# A minibinder against a YdhG-like domain

The surface covered by the starting binder is a patch of strands and loops on a YdhG-like domain-containing protein from Archangiaceae. It mixes aromatic and aliphatic side chains with charged ones, many of them basic, and the binder also meets the target's lysine-rich N-terminal stretch.

Target sequence: MAARKTQAKKASAKKAPAKKTKASAPKKSGPEEVAEYLKQLEHPLKAEIEAVRELILGANRKIAERVKWNAPSFYYQQDLAAFHLRPRDCVHVVFVFPQGTMPADRFGFLEGDYKDRRMARFRSMAEIQEHKAGLVKLVNHWVRAIDQLSAA

Starting binder, a 90-residue minibinder: MKLVREYISPELKIYIYKDDENTLYVKLENEDGETVEFSIKVKPNVTEEELDMFIMDIARDGQAKKIFESGDLEKALDEVFGEFYKHIKQ

Computed backbone of the complex, before any changes:
Amino acid sequence: MAARKTQAKKASAKKAPAKKTKASAPKKSGPEEVAEYLKQLEHPLKAEIEAVRELILGANRKIAERVKWNAPSFYYQQDLAAFHLRPRDCVHVVFVFPQGTMPADRFGFLEGDYKDRRMARFRSMAEIQEHKAGLVKLVNHWVRAIDQLSAA
Amino acid sequence: MKLVREYISPELKIYIYKDDENTLYVKLENEDGETVEFSIKVKPNVTEEELDMFIMDIARDGQAKKIFESGDLEKALDEVFGEFYKHIKQ
Repeated sequence: MAARKTQAKKASAKKAPAKKTKASAPKKSGPEEVAEYLKQLEHPLKAEIEAVRELILGANRKIAERVKWNAPSFYYQQDLAAFHLRPRDCVHVVFVFPQGTMPADRFGFLEGDYKDRRMARFRSMAEIQEHKAGLVKLVNHWVRAIDQLSAA
Repeated sequence: MKLVREYISPELKIYIYKDDENTLYVKLENEDGETVEFSIKVKPNVTEEELDMFIMDIARDGQAKKIFESGDLEKALDEVFGEFYKHIKQ
């Protein structure tokens, strides 16, 4: 691996102890961002994407949503999951697990061999309904793990 | 060398180029205009999904900040995507 940094050539332009406006302009809420994103989304499985979104949000009230990675995503203190919308033939969801929180259980649908993430791929509304209970269990397991990290 | 991916957000810009010898060249730019550039040797046939997952690692909460603020860039890069890096490294 070869790497180098370059500094911004105008970083010192911000050094004046003037009243600087912080970048705190009003922003859309996470749900507003996601709703607008979904309104414009063209995907063959859009209804299925929306169903999975509702299941994740409904699984635990601590879960919030936002647009991140150019897709609807879900978080609580840390990133939980995001849709990966490049595949057109499935609802592809990437679940993220901070170090030490990867479950041994696959909940009936988790795939992959990454150390810190797992994939879900749903191809139909029927498949989503089949895995509904597992998805709810996964989200609640994840939230519990995050709460345990916060308490340490 | 060909641009193969970009990710643009208000907080972070990521550009990934690939050459004919399976080297990725990555350029990061933060909201202050600071830049970091690095290269990694990757396996033949890095997939579209793997590139998207690589971007996801860089753009996770706090990861880019670790890279920009580090005094030891190679160590920071290993920390940020060390496990995912194993999936794409040659």

The binder's first helix lies across the patch. Its M53 and M56 rest on target V94, while its E49, D52 and D57 pair with target R121, R86 and R117, respectively. Its fourth helix meets the target loop from D113 to K115, and its fourth strand runs alongside the N-terminal stretch.

All structures and outcomes here come from prediction, not measurement. Each variant is built on the incumbent, the best design so far, and compared with it. Replacements always refer to the binder.

## 1. E50Q + L77R

E50, in the first helix, grazes target Y114, and L77, in the third, rests against target M1. The variant ranks about level with the starting design, which stays the incumbent.

Neither new residue keeps a steady target contact. The pose shifts, and binder T35 loses its hydrogen bonds to target T6. Since these losses have no apparent cost, the contacts with the target's N-terminus probably contribute little.

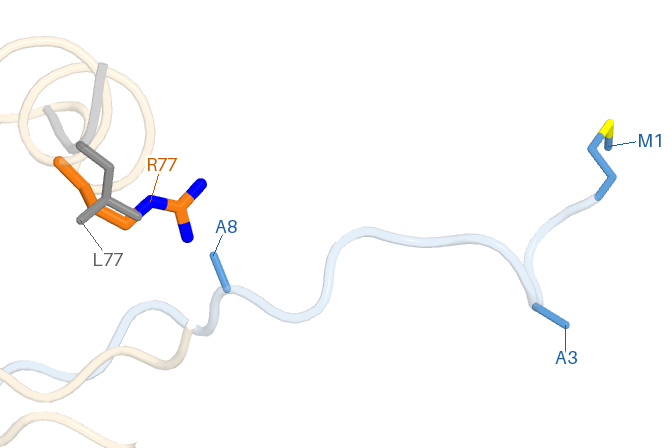
L77R near target M1, A3 and A8, with the old side chain gray, the new one orange and target residues blue. These views use one predicted model apiece and draw its polar contacts as dashes; the text follows the consensus of the predictions, so the two can differ.

## 2. E83Y

E83, in the fourth helix, lies against target K115. With tyrosine there, the ranking is essentially unchanged, and E83 is retained.

Y83 also lies against that lysine. In a shifted pose, binder H87 gains a hydrogen bond to target D113, while the bonds from binder T35 to target T6 disappear. Position 83 seems not to require a negative charge.

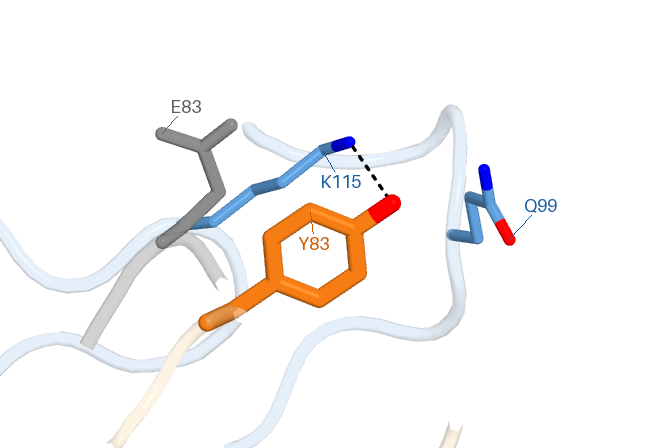
E83Y with target Q99 and K115.

## 3. D52I + E69F + F84D

D52, in the first helix, packs against and hydrogen-bonds to target H84, and forms a salt bridge with target R86. E69, in the second helix, brushes target K5, and F84, in the fourth, leans on target Y114. This variant ranks far worse and is discarded.

No reliable pose emerges, so new contacts cannot be read. Isoleucine cannot supply the polar interactions of D52, and aspartate puts a charge where an aromatic ring sat. Either could be costly, but the replacements are not tested apart.

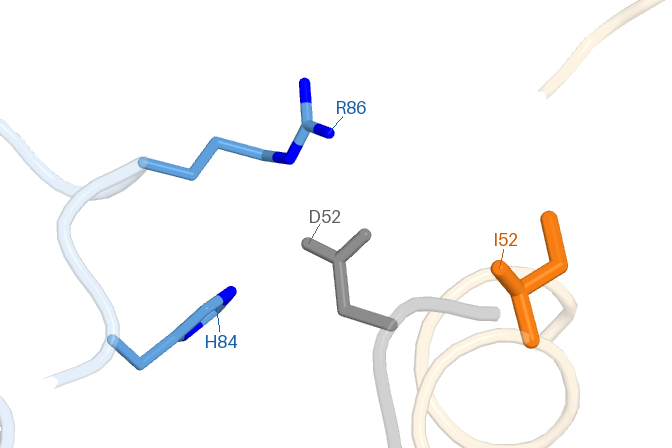
D52I beside target H84 and R86, with the variant overlaid on the earlier design's pose.

## 4. R5K + R60K + D61Q

R5, in the first strand, sits near the like charge of target R86. Loop residue R60 touches target V96 and pairs with target D116, close to the positive target R117. Its neighbor D61 pairs with target K68, near the negative target D79. The combination ranks worse, leaving the incumbent in place.

The pose moves. Both lysines keep the like-charge neighbors of the arginines, and K60 still pairs with target D116 but leaves V96. Q61 only skims target Q77 and Q78. Losing the salt bridge to target K68 is a plausible cause, and a new one between binder E48 and target R86 does not appear to compensate.

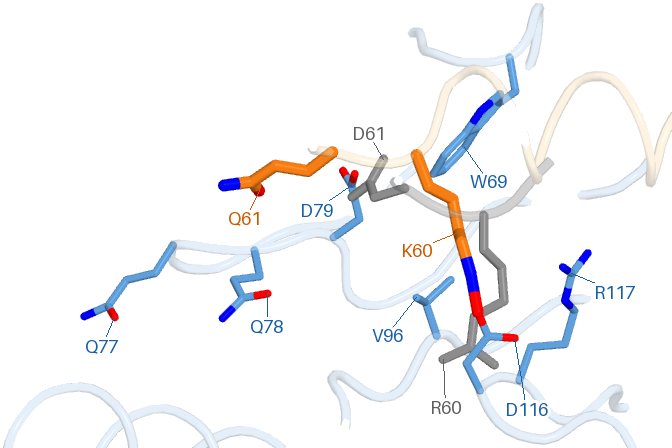
R60K and D61Q among target W69, Q77, Q78, D79, V96, D116 and R117.

## 5. H87R

H87, in the fourth helix, packs against target D113 and Y114. Arginine ranks better, and this variant becomes the incumbent.

R87 keeps the contact with the tyrosine and adds a salt bridge to the aspartate. Histidine is mostly uncharged at neutral pH, whereas arginine offers a lasting positive charge on a long chain that can lie along a ring. The replacement stands alone, so the gain is its own, most likely through that charge pair.

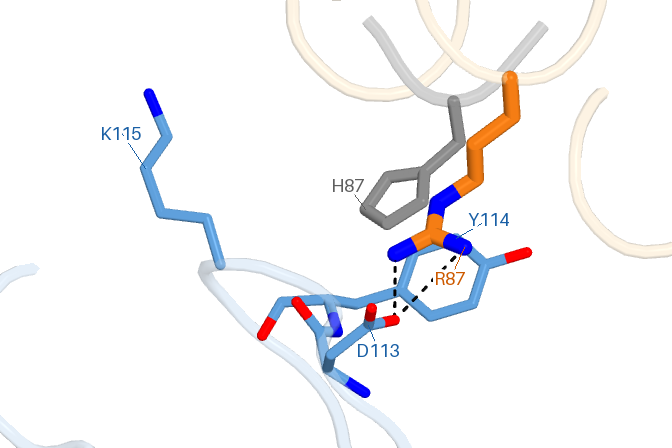
H87R with target D113, Y114 and K115.

## 6. G33A + D57K + R87Q

G33, in the fourth strand, lightly touches target Q7 and A8. D57, in the first helix, forms a salt bridge with target R117, and R87 engages target D113 and Y114. The result ranks far worse, and none of the replacements is kept.

The prediction gives no trustworthy pose. Lysine at 57 would face a positive arginine, and glutamine at 87 cannot form a salt bridge. Disrupted charge pairing is the likely explanation, although the share of each replacement is unknown.

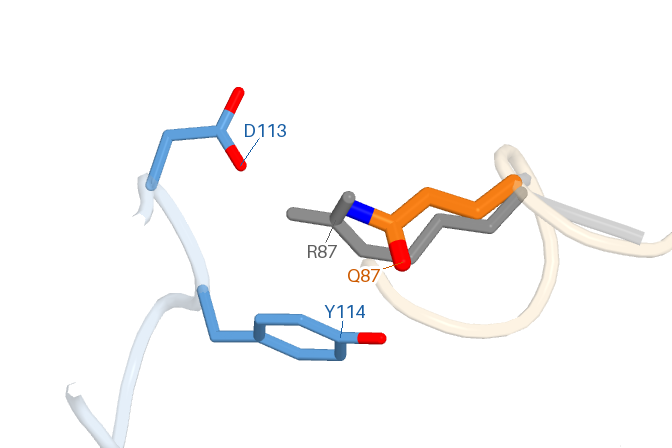
R87Q near target D113 and Y114, with the variant superimposed on the earlier design's pose.

## 7. E83D

E83 still rests against target K115. Shortening it to aspartate makes no real difference to the ranking, so the incumbent stands.

D83 keeps that contact and hydrogen-bonds to the lysine's backbone, while binder M53 loses touch with target M119. With glutamate, tyrosine and aspartate all faring similarly, this position appears permissive.

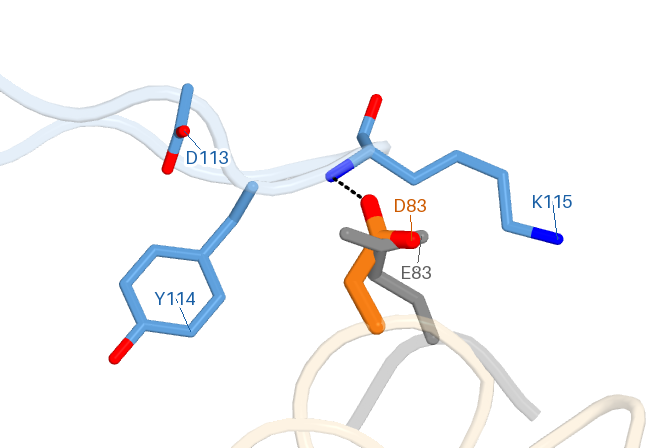
E83D with target D113, Y114 and K115.

## 8. E31Q + G33N

Loop residue E31 has a glancing contact with target K20, as G33 does with target Q7 and A8. The variant ranks about the same and is not adopted.

Q31 has no steady partner. N33 makes a main-chain hydrogen bond with target A8, and binder E34 gains a hydrogen bond to target Q7. The N-terminal stretch has the composition of a flexible tail, which may be why extra bonds to it bring no benefit.

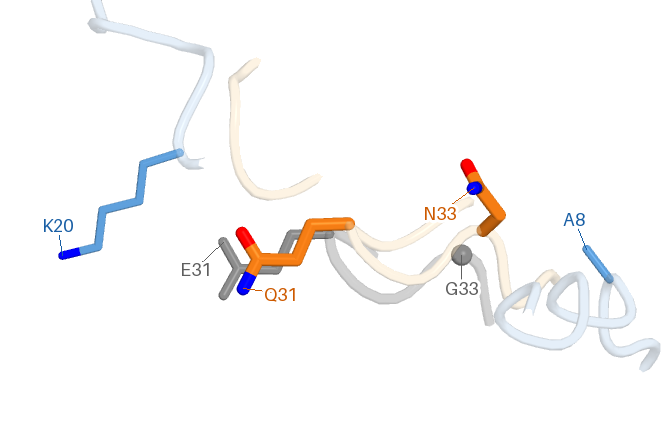
G33N and E31Q with target A8 and K20.

## 9. E34H + T35L

In the fourth strand, E34 brushes target T6, Q7 and A8, while T35 hydrogen-bonds to T6, including backbone to backbone. The ranking holds steady, and the incumbent is unchanged.

The pose shifts, leaving H34 without a lasting contact and L35 just reaching target A11. Once again, the pairing with target T6 looks dispensable.

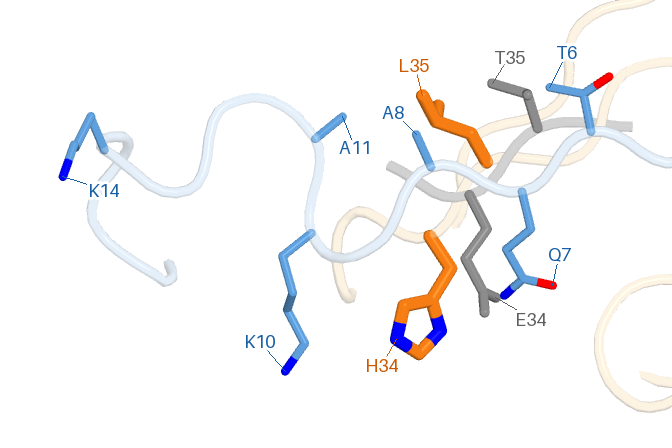
T35L and E34H alongside target T6, Q7, A8, K10, A11 and K14.

## 10. E48T + E74I

E48, in the first helix, lies against target R86. E74, in the third, skims target M1, A2 and A3. This pair ranks worse and is dropped.

T48 hardly reaches the arginine, while I74 settles on target A3. Threonine is shorter than glutamate and uncharged, so a weaker fit to target R86 is a reasonable inference. Both replacements also remove negative charge from a binder facing a basic target.

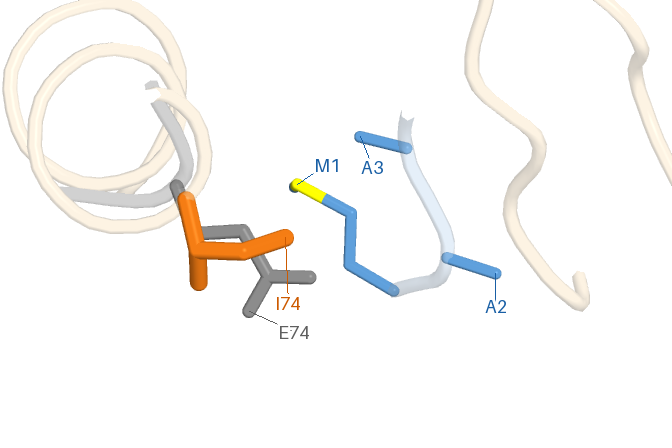
E74I beside target M1, A2 and A3.

## 11. E21N + R60M

Loop residue E21 has no steady target contact, whereas R60 packs against target V96 and pairs with target D116. The variant ranks better, and both replacements pass into the new incumbent.

N21 likewise makes no lasting contact. In a shifted pose, M60 lightly touches target W69, V96, D116 and R117, and binder M53 gains contact with target Y114. Despite the lost salt bridge, a neutral, flexible chain may suit this partly hydrophobic spot beside a target arginine. That would fit the earlier variant with lysine here, but no variant separates R60M from E21N.

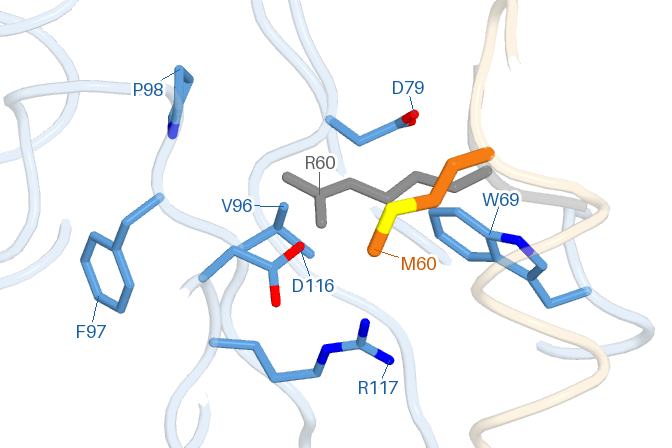
R60M among target W69, D79, V96, F97, P98, D116 and R117.

## 12. S9D + K41R + K89R

S9 in the first strand, K41 in the fourth strand and K89 near the C-terminus all lack steady contact with the target. Together the replacements rank better, and all are carried forward.

The new residues make no steady contact either. Elsewhere, binder E49 gains a hydrogen bond to target Y114, and binder E83 gains one to the backbone of target K115, though it also nears the like charge of target D116. Binder D52 and M53 lose some packing. Any effect seems indirect, and the contacts do not explain it.

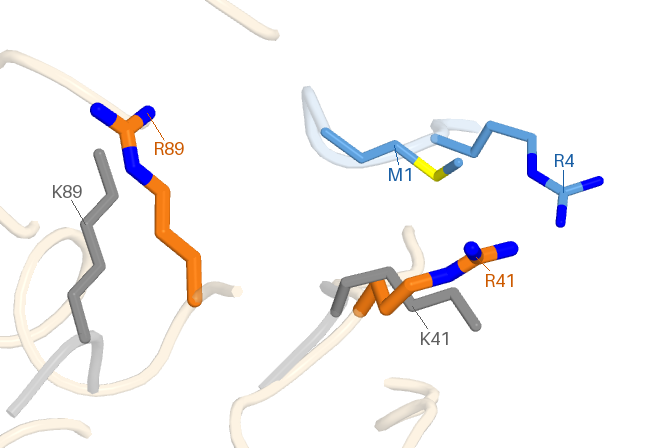
K89R and K41R with target M1 and R4, the old binder overlaid on the new pose.

## 13. I40W + Y85M

Neither I40, in the fourth strand, nor Y85, in the fourth helix, steadily touches the target. Replacing them ranks worse, so the incumbent remains.

W40 and M85 also find no steady partner. Binder M53 gains contacts, but the hydrogen bonds from binder E49 to target Y114 and from binder E83 to target K115 vanish. The changes in side-chain size may disturb the binder's own packing and hence how it presents its helices.

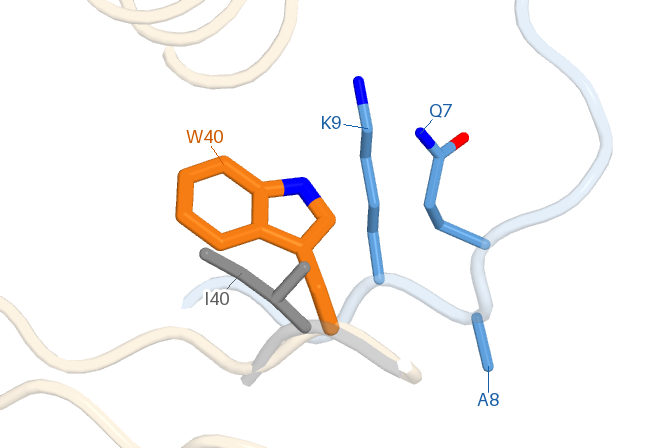
I40W with target Q7, A8 and K9, the old binder superimposed on the new pose.

## 14. D32Y + D57E

Loop residue D32 grazes target K14. D57 pairs with target R117, close to the like charge of target D116. The variant ranks far worse and is set aside.

Y32 brushes target P17, A18 and K19. E57 keeps the salt bridge and now packs against the arginine, but the pose shifts, and binder E49 and E83 lose their hydrogen bonds to target Y114 and K115. The longer acid may push the helix out of position, though D32Y could also be responsible. Preserving a salt bridge evidently does not guarantee the surrounding fit.

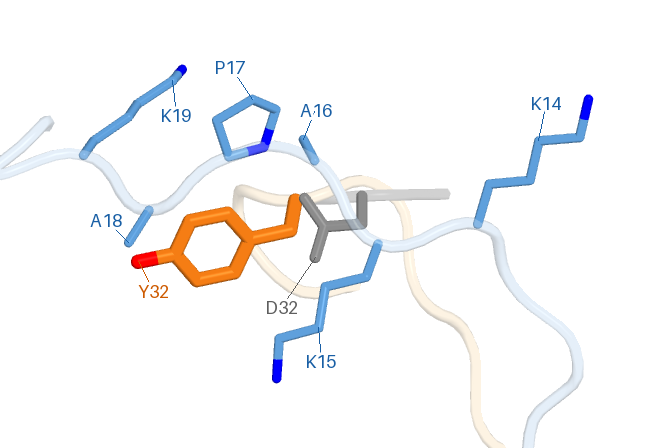
D32Y along target K14, K15, A16, P17, A18 and K19.

## 15. R5N + Y7F + F84Q

R5 remains near target R86. Y7, also in the first strand, packs against target W69 and hydrogen-bonds to its backbone, while F84 lies on target Y114 and R117. This set ranks worse and is not retained.

N5 scarcely touches target R86, which pairs with binder E48 in the shifted pose. F7 packs against target W69 and N70 but has no hydroxyl for the hydrogen bond. Q84 keeps its neighbors without an aromatic ring, and binder E49 loses its bond to target Y114. These losses probably outweigh the relief of repulsion at position 5.

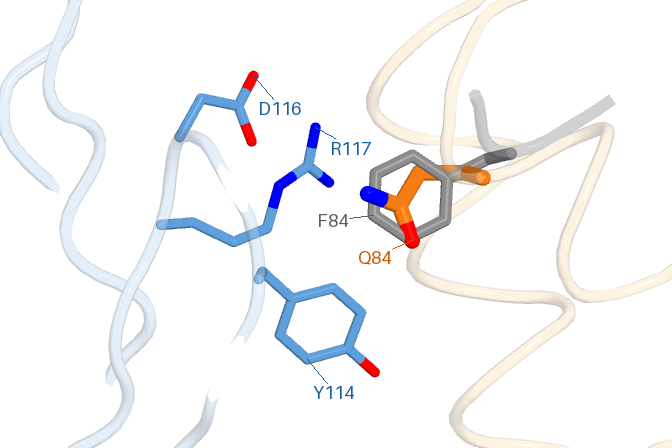
F84Q with target Y114, D116 and R117, the old binder overlaid on the new pose.

## The final design

The best design overall is variant 12, carrying S9D + E21N + K41R + R60M + H87R + K89R. It ranks far better than the start, and its interface is predicted with confidence.

Final sequence: MKLVREYIDPELKIYIYKDDNNTLYVKLENEDGETVEFSIRVKPNVTEEELDMFIMDIAMDGQAKKIFESGDLEKALDEVFGEFYKRIRQ

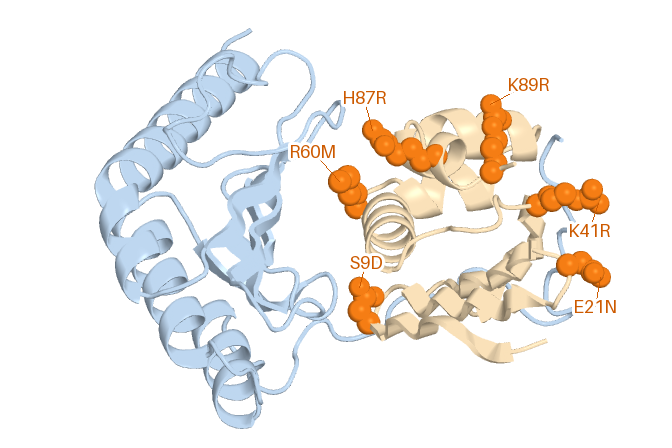
The final complex, with the target pale blue, the binder pale orange and side chains that differ from the start as orange spheres.

## What this target wants from a binder

The predictions favor a first helix with a hydrophobic center and acidic flanks. Binder M53 and M56 cover target V94, with M56 also on target W69, although neither methionine is varied here. Around them, binder E48 and D52 meet target R86, binder E49 meets target R121 and Y114, and binder D57 meets target R117. In the following loop, binder D61 pairs with target R66 and K68.

The clearest single preference is arginine at binder position 87, against target D113 and Y114. Evidence from combined replacements also favors phenylalanine at 84, tyrosine at 7 and methionine at 60. Position 83 tolerates varied side chains, and added contacts with the target's N-terminal stretch bring no predicted gain.

The predictions argue against removing the acids at 48, 52 and 61, reversing or lengthening the one at 57, and giving up the ring at 84. They also counsel care with large side-chain changes at 40 and 85, even without direct target contact. Each of these cautions rests on variants with several replacements, so it applies most firmly to the combinations tried.